The target is a glycogen debranching enzyme N-terminal domain-containing protein from Corynebacterium.

Target sequence: MIWRDNLLIREDDDPPAEGGARLAAVEDGTLRFGATPLRFTSGNPADLRAEGAHGEQFAVRKTSFTVARYAADCNGAAYELNRTGLRPRREIVDAQGNIVALTVARANGDLAVTVPREITLDIVFMTWCLTLIDAPVRRTRY

Starting nanobody, numbered sequentially like the target: QVQLVESGGGLVQAGGSLRLSCAASGSNFVFDIMGWYRQAPGKQRELVAAILIDGIAAYADSVKGRFTLSRDNAKNTVYLQMNSLKPEDTAVYYCNVIGFREYWGQGTQVTVSS

In silico complex, binder last:
Amino acid sequence: MIWRDNLLIREDDDPPAEGGARLAAVEDGTLRFGATPLRFTSGNPADLRAEGAHGEQFAVRKTSFTVARYAADCNGAAYELNRTGLRPRREIVDAQGNIVALTVARANGDLAVTVPREITLDIVFMTWCLTLIDAPVRRTRY
Amino acid sequence: QVQLVESGGGLVQAGGSLRLSCAASGSNFVFDIMGWYRQAPGKQRELVAAILIDGIAAYADSVKGRFTLSRDNAKNTVYLQMNSLKPEDTAVYYCNVIGFREYWGQGTQVTVSS
């Protein structure tokens, strides 16, 4: 699946006429995954924050001097979003050490997302934050 | 133009092993992600395993510990070693590579009989 512009879409073998199945969107500072909204309360690339409809707290923050290491807290669930090398490729690892996503930022601003399990709100939130962190320089503020 | 050549599928008895290969041709650069998806009749296509260019691999829970993904970057080739095969592993297996674009193989049938 891929973040393209403000949409998370599933890309098929043949390019779909409408860009594939829409899984999530970000509009006017609100991320929507199915019926679930998260409203962004900080757009700081070093400390991105959002709040759910019932006060659930989501955050992605930089944990190293460079952009190599980030940590997430998704309503109490902890993750690490660390680069696997010098290029903007990451593994997202849960508190048990399981890889829950692989991400690749592309020069055109897309973020490719590979998920070995079911996609979750946590993964959708974290991978959107990575579109801001790992995007080309013209689209980020770090 | 990128072309994916898949091999190694077939019929095997439960508890057996197969090794799938996928070679990418028509490109001078190495892909960021290579891996395998599978689709059983009447089911959604699912990720089996994916491996980053730097060797970090992720696996579906249903295959973890039984399947091993590796890649040879010099040959632009990805390998899936499938051990302890079960009838539930019966599917069409699709090679997938991600570089400048995403590319898919034609699929290779794996059938695991009891």
């Amino acid at each position: 699946m891929i973040w393209r512009d403000n949409l998370l879409i599933r890309e098929d073998d043949d390019p779909p006429a409408e860009g594939g199945a829409r899984l999530a969107a970000v509009e006017d500072g609100t991320l929507r995954f199915g019926a679930t909204p998260l409203r962004f309360t900080s757009g700081n690339p070093a400390d991105l924050r959002a709040e759910g409809a019932h006060g659930e707290q989501f955050a992605v923050r930089k944990t190293s001097f460079t952009v190599a290491r980030y940590a997430a807290d998704c309503n109490g669930a902890a993750y690490e979003l660390n680069r696997t090398g010098l290029r903007p490729r990451r593994e997202i690892v849960d508190a048990q050490g399981n890889i829950v996503a692989l991400t690749v930022a592309r020069a055109n601003g897309d973020l490719a997302v590979t998920v070995p399990r079911e996609i979750t709100l946590d993964i959708v939130f974290m991978t959107w934050c990575l579109t801001l962190i790992d995007a080309p320089v013209r689209r980020t503020r770090y | 133009q990128v072309q994916l050549v898949e091999s190694g599928g077939g019929l095997v008895q439960a508890g057996g092993s197969l090794r799938l290969s996928c070679a990418a041709s028509g490109s001078n650069f190495v892909f960021d992600i290579m891996g395998w998806y599978r689709q059983a009749p009447g089911k959604q296509r699912e990720l089996v395993a994916a491996i980053l260019i730097d060797g970090i691999a992720a696996y579906a829970d249903s295959v973890k510990g039984r399947f091993t993904l590796s890649r040879d970057n010099a040959k632009n080739t990805v390998y899936l070693q499938m051990n302890s095969l079960k009838p539930e592993d019966t599917a069409v297996y699709y090679c997938n590579v991600i570089g400048f674009r995403e590319y898919w193989g034609q699929g290779t049938q794996v059938t695991v009989s009891s």

All structures and binding outcomes here are computed, not measured.

## Variant 1: A58V

The prediction for A58V is weakened binding relative to the starting design. In CDR2, A58 nestles against target I99, L102 and P116. Valine loses L102, and nearby I53 and D54 lose contacts with target R89 and T84, respectively. Although CDR3 gains contacts, the branched side chain seems to unseat CDR2.

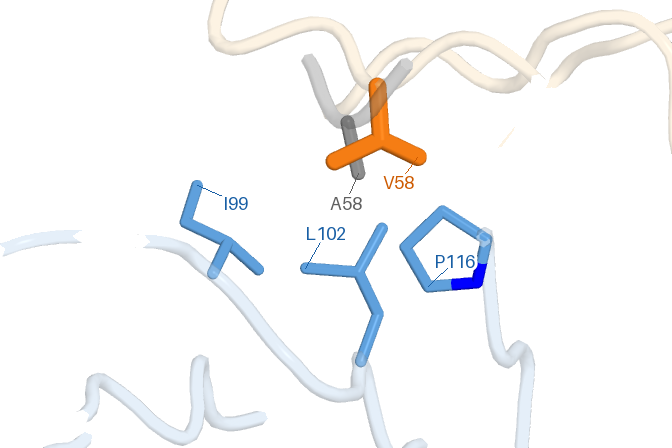
A58V beside target I99, L102 and P116, with the old side chain gray, the new one orange and target residues blue. Each close-up shows one of several predicted models, with close polar atoms joined by dashes; the text goes by what most predictions agree on, which may be fewer bonds.

## Variant 2: L52A, D54S, I98E

When introduced together, L52A, D54S and I98E are predicted to impair binding severely. No reliable complex emerges. The mutations shorten L52, which rests on target T84 and L102, remove D54's salt bridge to target R89, and add charge in CDR3. Their effects cannot be separated.

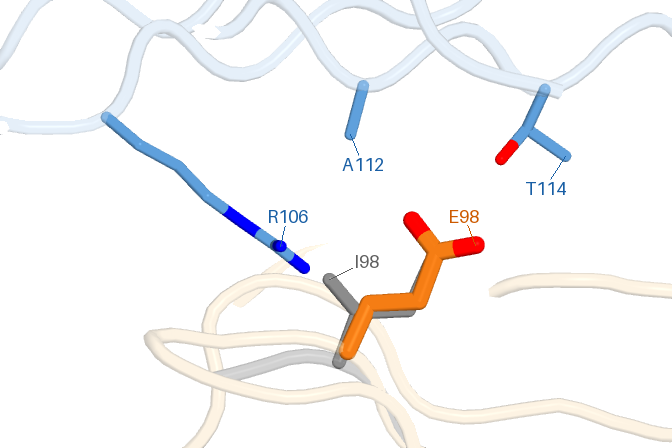
I98E overlaid on the earlier pose, near target R106, A112 and T114.

## Variant 3: F31I, A57T, I98D

If F31I, A57T and I98D are applied, predicted binding drops sharply. The model cannot place this binder confidently. F31 has no consistent target contact, A57 only grazes target I99, and I98 brushes target R106, A112 and T114, so the old contacts do not explain the loss.

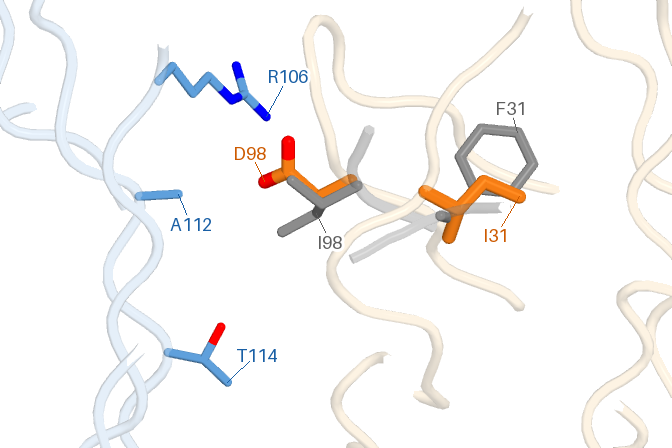
I98D and F31I overlaid on the earlier pose, with target R106, A112 and T114.

## Variant 4: L52G, Y59L, G99Q

L52G, Y59L and G99Q likely make a far looser binder, with no dependable pose. Glycine removes L52's nonpolar surface, Y59 lies only lightly against target P116, and glutamine may constrain G99, whose backbone hydrogen-bonds to target R106. Any of these could contribute.

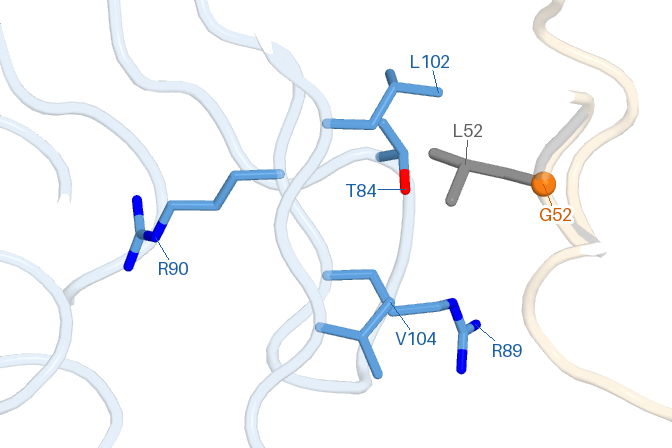
L52G overlaid on the earlier pose, among target T84, R89, L102 and V104.

## Variant 5: D54E

For D54E, the prediction is greatly improved binding. Like aspartate, this CDR2 glutamate lies against target T84, hydrogen-bonds to it and forms a salt bridge with target R89. The extra methylene may let the carboxylate reach its partners with less strain, although the contacts alone do not explain the gain, and G99 loses its hydrogen bond to target R106. D54E enters the working design.

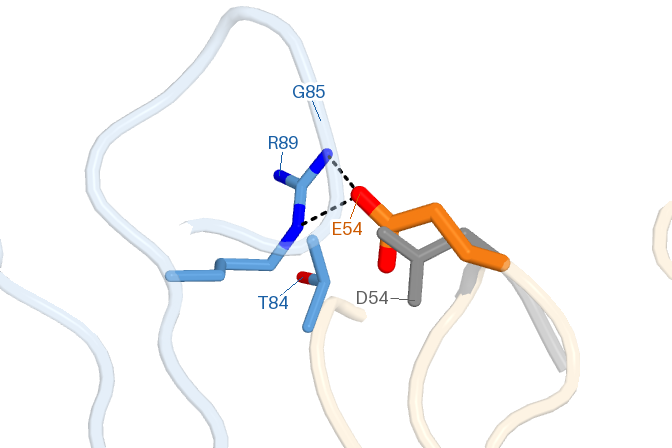
D54E beside target T84, G85 and R89.

## Variant 6: L52A, I56V, G99I

Introduced into the working design, L52A, I56V and G99I are predicted to impair binding greatly. The binder's placement becomes uncertain. L52 is again shortened, I56 is trimmed where it meets target T84 and E91, and G99 gains bulk near target R106. Losing the leucine is a plausible cause, but it is not isolated.

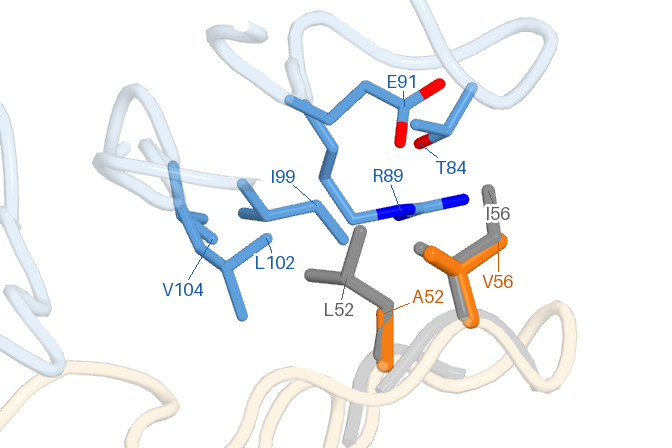
I56V and L52A overlaid on the earlier pose, near target T84, E91 and L102.

## Variant 7: I98E

If I98E is applied alone, predicted binding falls steeply. Isoleucine only skims target R106, A112 and T114, whereas glutamate forms a salt bridge with R106 and settles against A112. These favorable-looking contacts do not explain the result: a new salt bridge need not mean a better design.

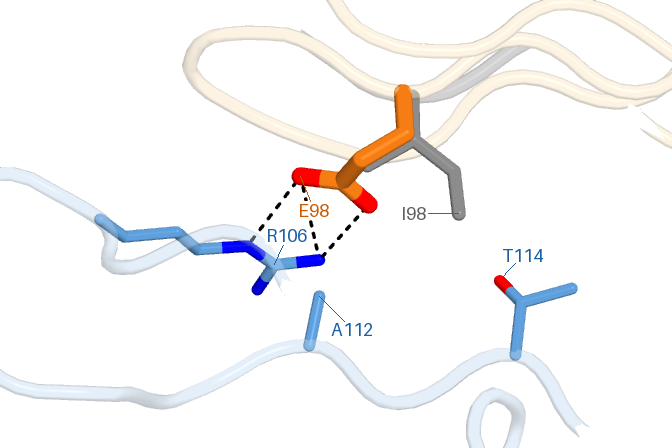
I98E beside target R106, A112 and T114.

## Variant 8: A58S

A58S likely makes the binder far looser than the working design, and no trustworthy pose is found. Serine adds a hydroxyl where alanine meets the nonpolar target residues I99, L102 and P116. Burying that group without a hydrogen-bond partner is probably costly. Together with A58V, this suggests a site that favors a small, nonpolar residue.

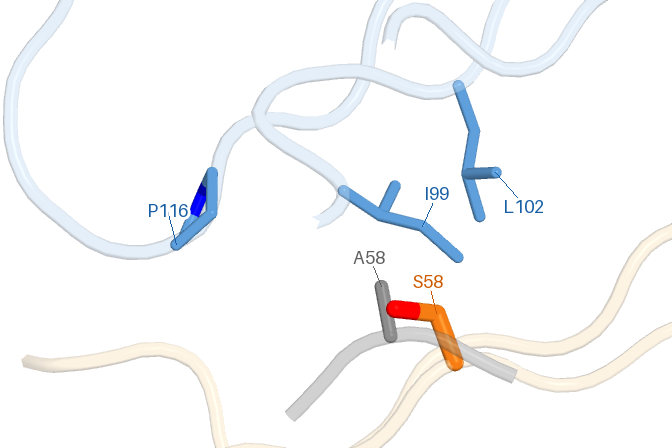
A58S beside target I99, L102 and P116.

## Variant 9: D32L

The computed outcome for D32L is greatly weakened binding. In CDR1, D32 contacts target V104 and R89 and forms a salt bridge with the arginine. Leucine cannot pair with that charge, which may be why the model finds no convincing complex.

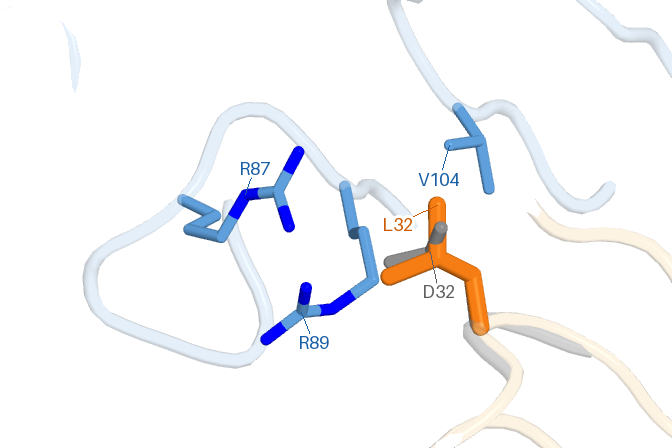
D32L overlaid on the earlier pose, near target R87, R89 and V104.

## Variant 10: I53D

When introduced into this binder, I53D is predicted to impair binding severely. Nonpolar contact with target R89 gives way to a salt bridge. That arginine already pairs with binder D32 and E54, so another carboxylate may crowd like charges while sacrificing useful packing.

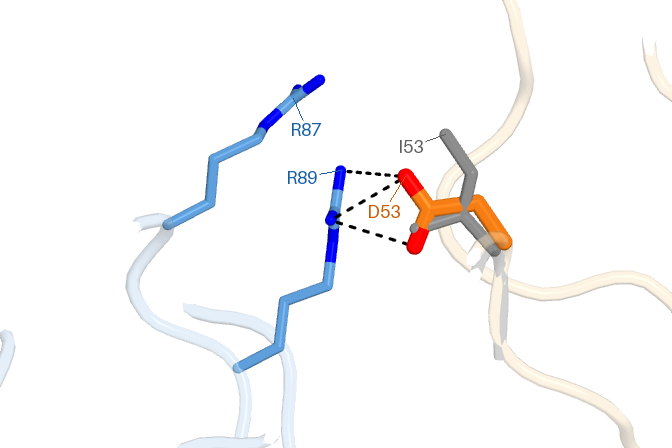
I53D beside target R87 and R89.

## Variant 11: L52F, A58M, F100I

If L52F, A58M and F100I are applied, predicted binding goes down. F52 extends its reach to target R89 and R90. M58 adds target A101, T114 and V115, while position 100 still only grazes target R106. However, I53 loses its contact with R89, so the added bulk may displace CDR2 despite touching more of the target.

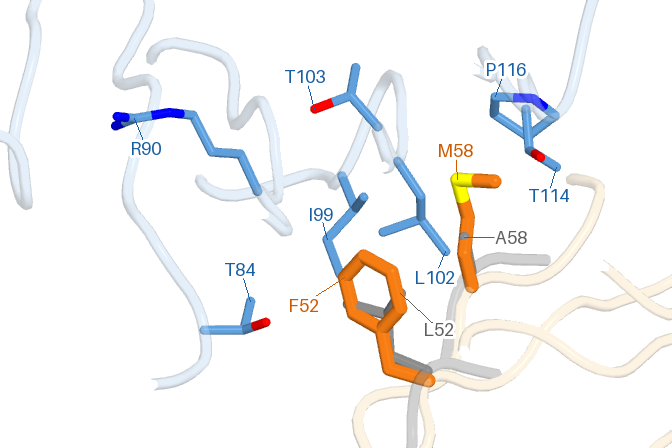
A58M and L52F among target T84, R90, I99, L102, T114 and P116.

## Variant 12: I56V

I56V likely makes a tighter binder than the working design. Valine keeps isoleucine's contacts with target T84 and E91, so the reason is unclear, though the shorter side chain may fit more easily. The result suggests that I56V was not itself the problem in variant 6. It joins D54E in the working design.

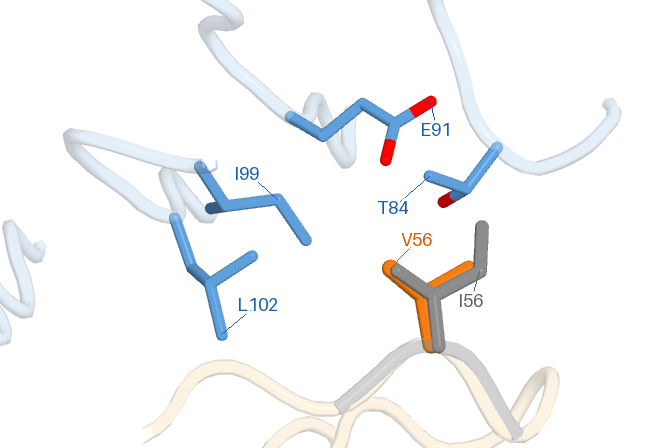
I56V beside target T84, E91, I99 and L102.

## Variant 13: E54K

The prediction for E54K is greatly weakened binding, with no reliable pose. Glutamate hydrogen-bonds to target T84 and pairs with target R89. Lysine puts a positive charge beside that arginine, probably replacing attraction with repulsion.

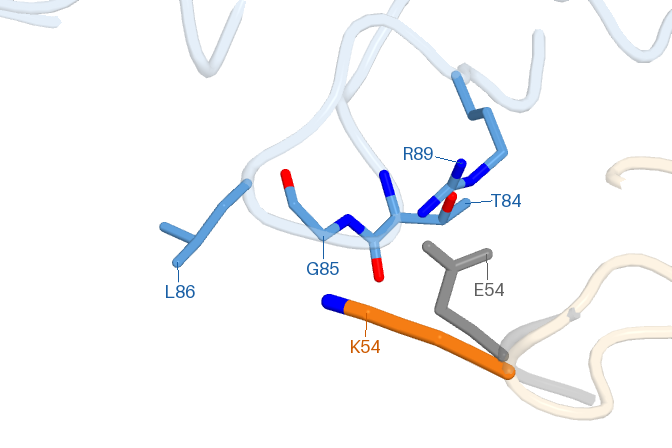
E54K overlaid on the earlier pose, near target T84, G85 and R89.

## Variant 14: F29K, F31I, I98E

When introduced together, F29K, F31I and I98E are predicted to improve binding. Neither CDR1 position contacts the target consistently, before or after. E98 again pairs with target R106 and lies against A112, and E54 gains contact with target G85. Since I98E alone fared much worse before I56V was adopted, its effect may depend on the surrounding sequence, and no single mutation earns the credit. All three enter the working design.

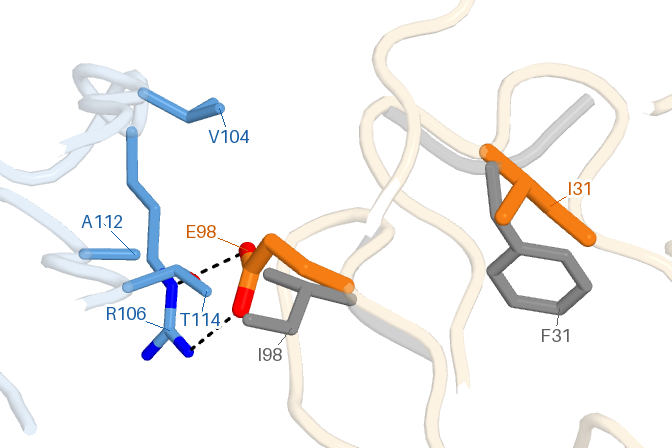
I98E and F31I, with target V104, R106, A112 and T114.

## Variant 15: D32F

If D32F is applied, predicted binding drops sharply, and the pose is unresolved. Phenylalanine, like leucine, removes the salt bridge to target R89. Both results suggest that nonpolar bulk near target V104 cannot replace the charge.

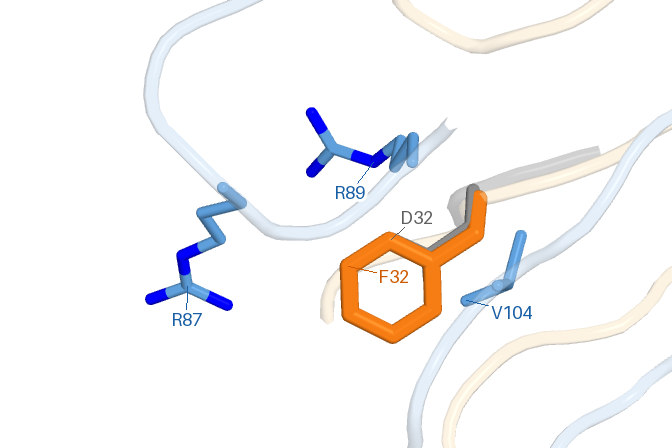
D32F overlaid on the earlier pose, near target R87, R89 and V104.

## What the target favors

The best design carries F29K, F31I, D54E, I56V and I98E. It is predicted to bind far better than the starting design, with a confidently modelled interface.

Final sequence: QVQLVESGGGLVQAGGSLRLSCAASGSNKVIDIMGWYRQAPGKQRELVAAILIEGVAAYADSVKGRFTLSRDNAKNTVYLQMNSLKPEDTAVYYCNVEGFREYWGQGTQVTVSS

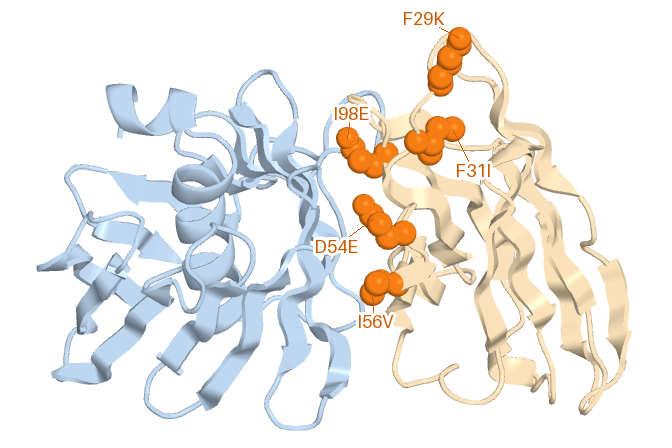
The final complex, with the target pale blue, the binder pale orange and changed side chains as orange spheres.

The predictions favor an interface centered on target R89, with acidic binder residues at 32 and 54 and nonpolar I53 alongside. Glutamate is preferred at 54, where it also hydrogen-bonds to target T84. Nearby, they favor modest nonpolar side chains: valine at 56 against target T84 and E91, and alanine at 58 against target I99, L102 and P116. Leucine at 52 also appears suitable, although it is never changed alone.

In CDR3, E98 and the F100 backbone engage target R106, but the glutamate is favored only in combination with other mutations. Untested framework contacts complete the modelled interface, including binder L47 against target T114 and P116, and salt bridges from binder R45 and D61 to target D13 and R117.

The predictions argue against a hydrophobic replacement at 32, aspartate at 53, positive charge at 54, and a larger or polar residue at 58. Around R89 and the neighboring nonpolar patch, they favor small adjustments that preserve the existing chemistry over added bulk or charge.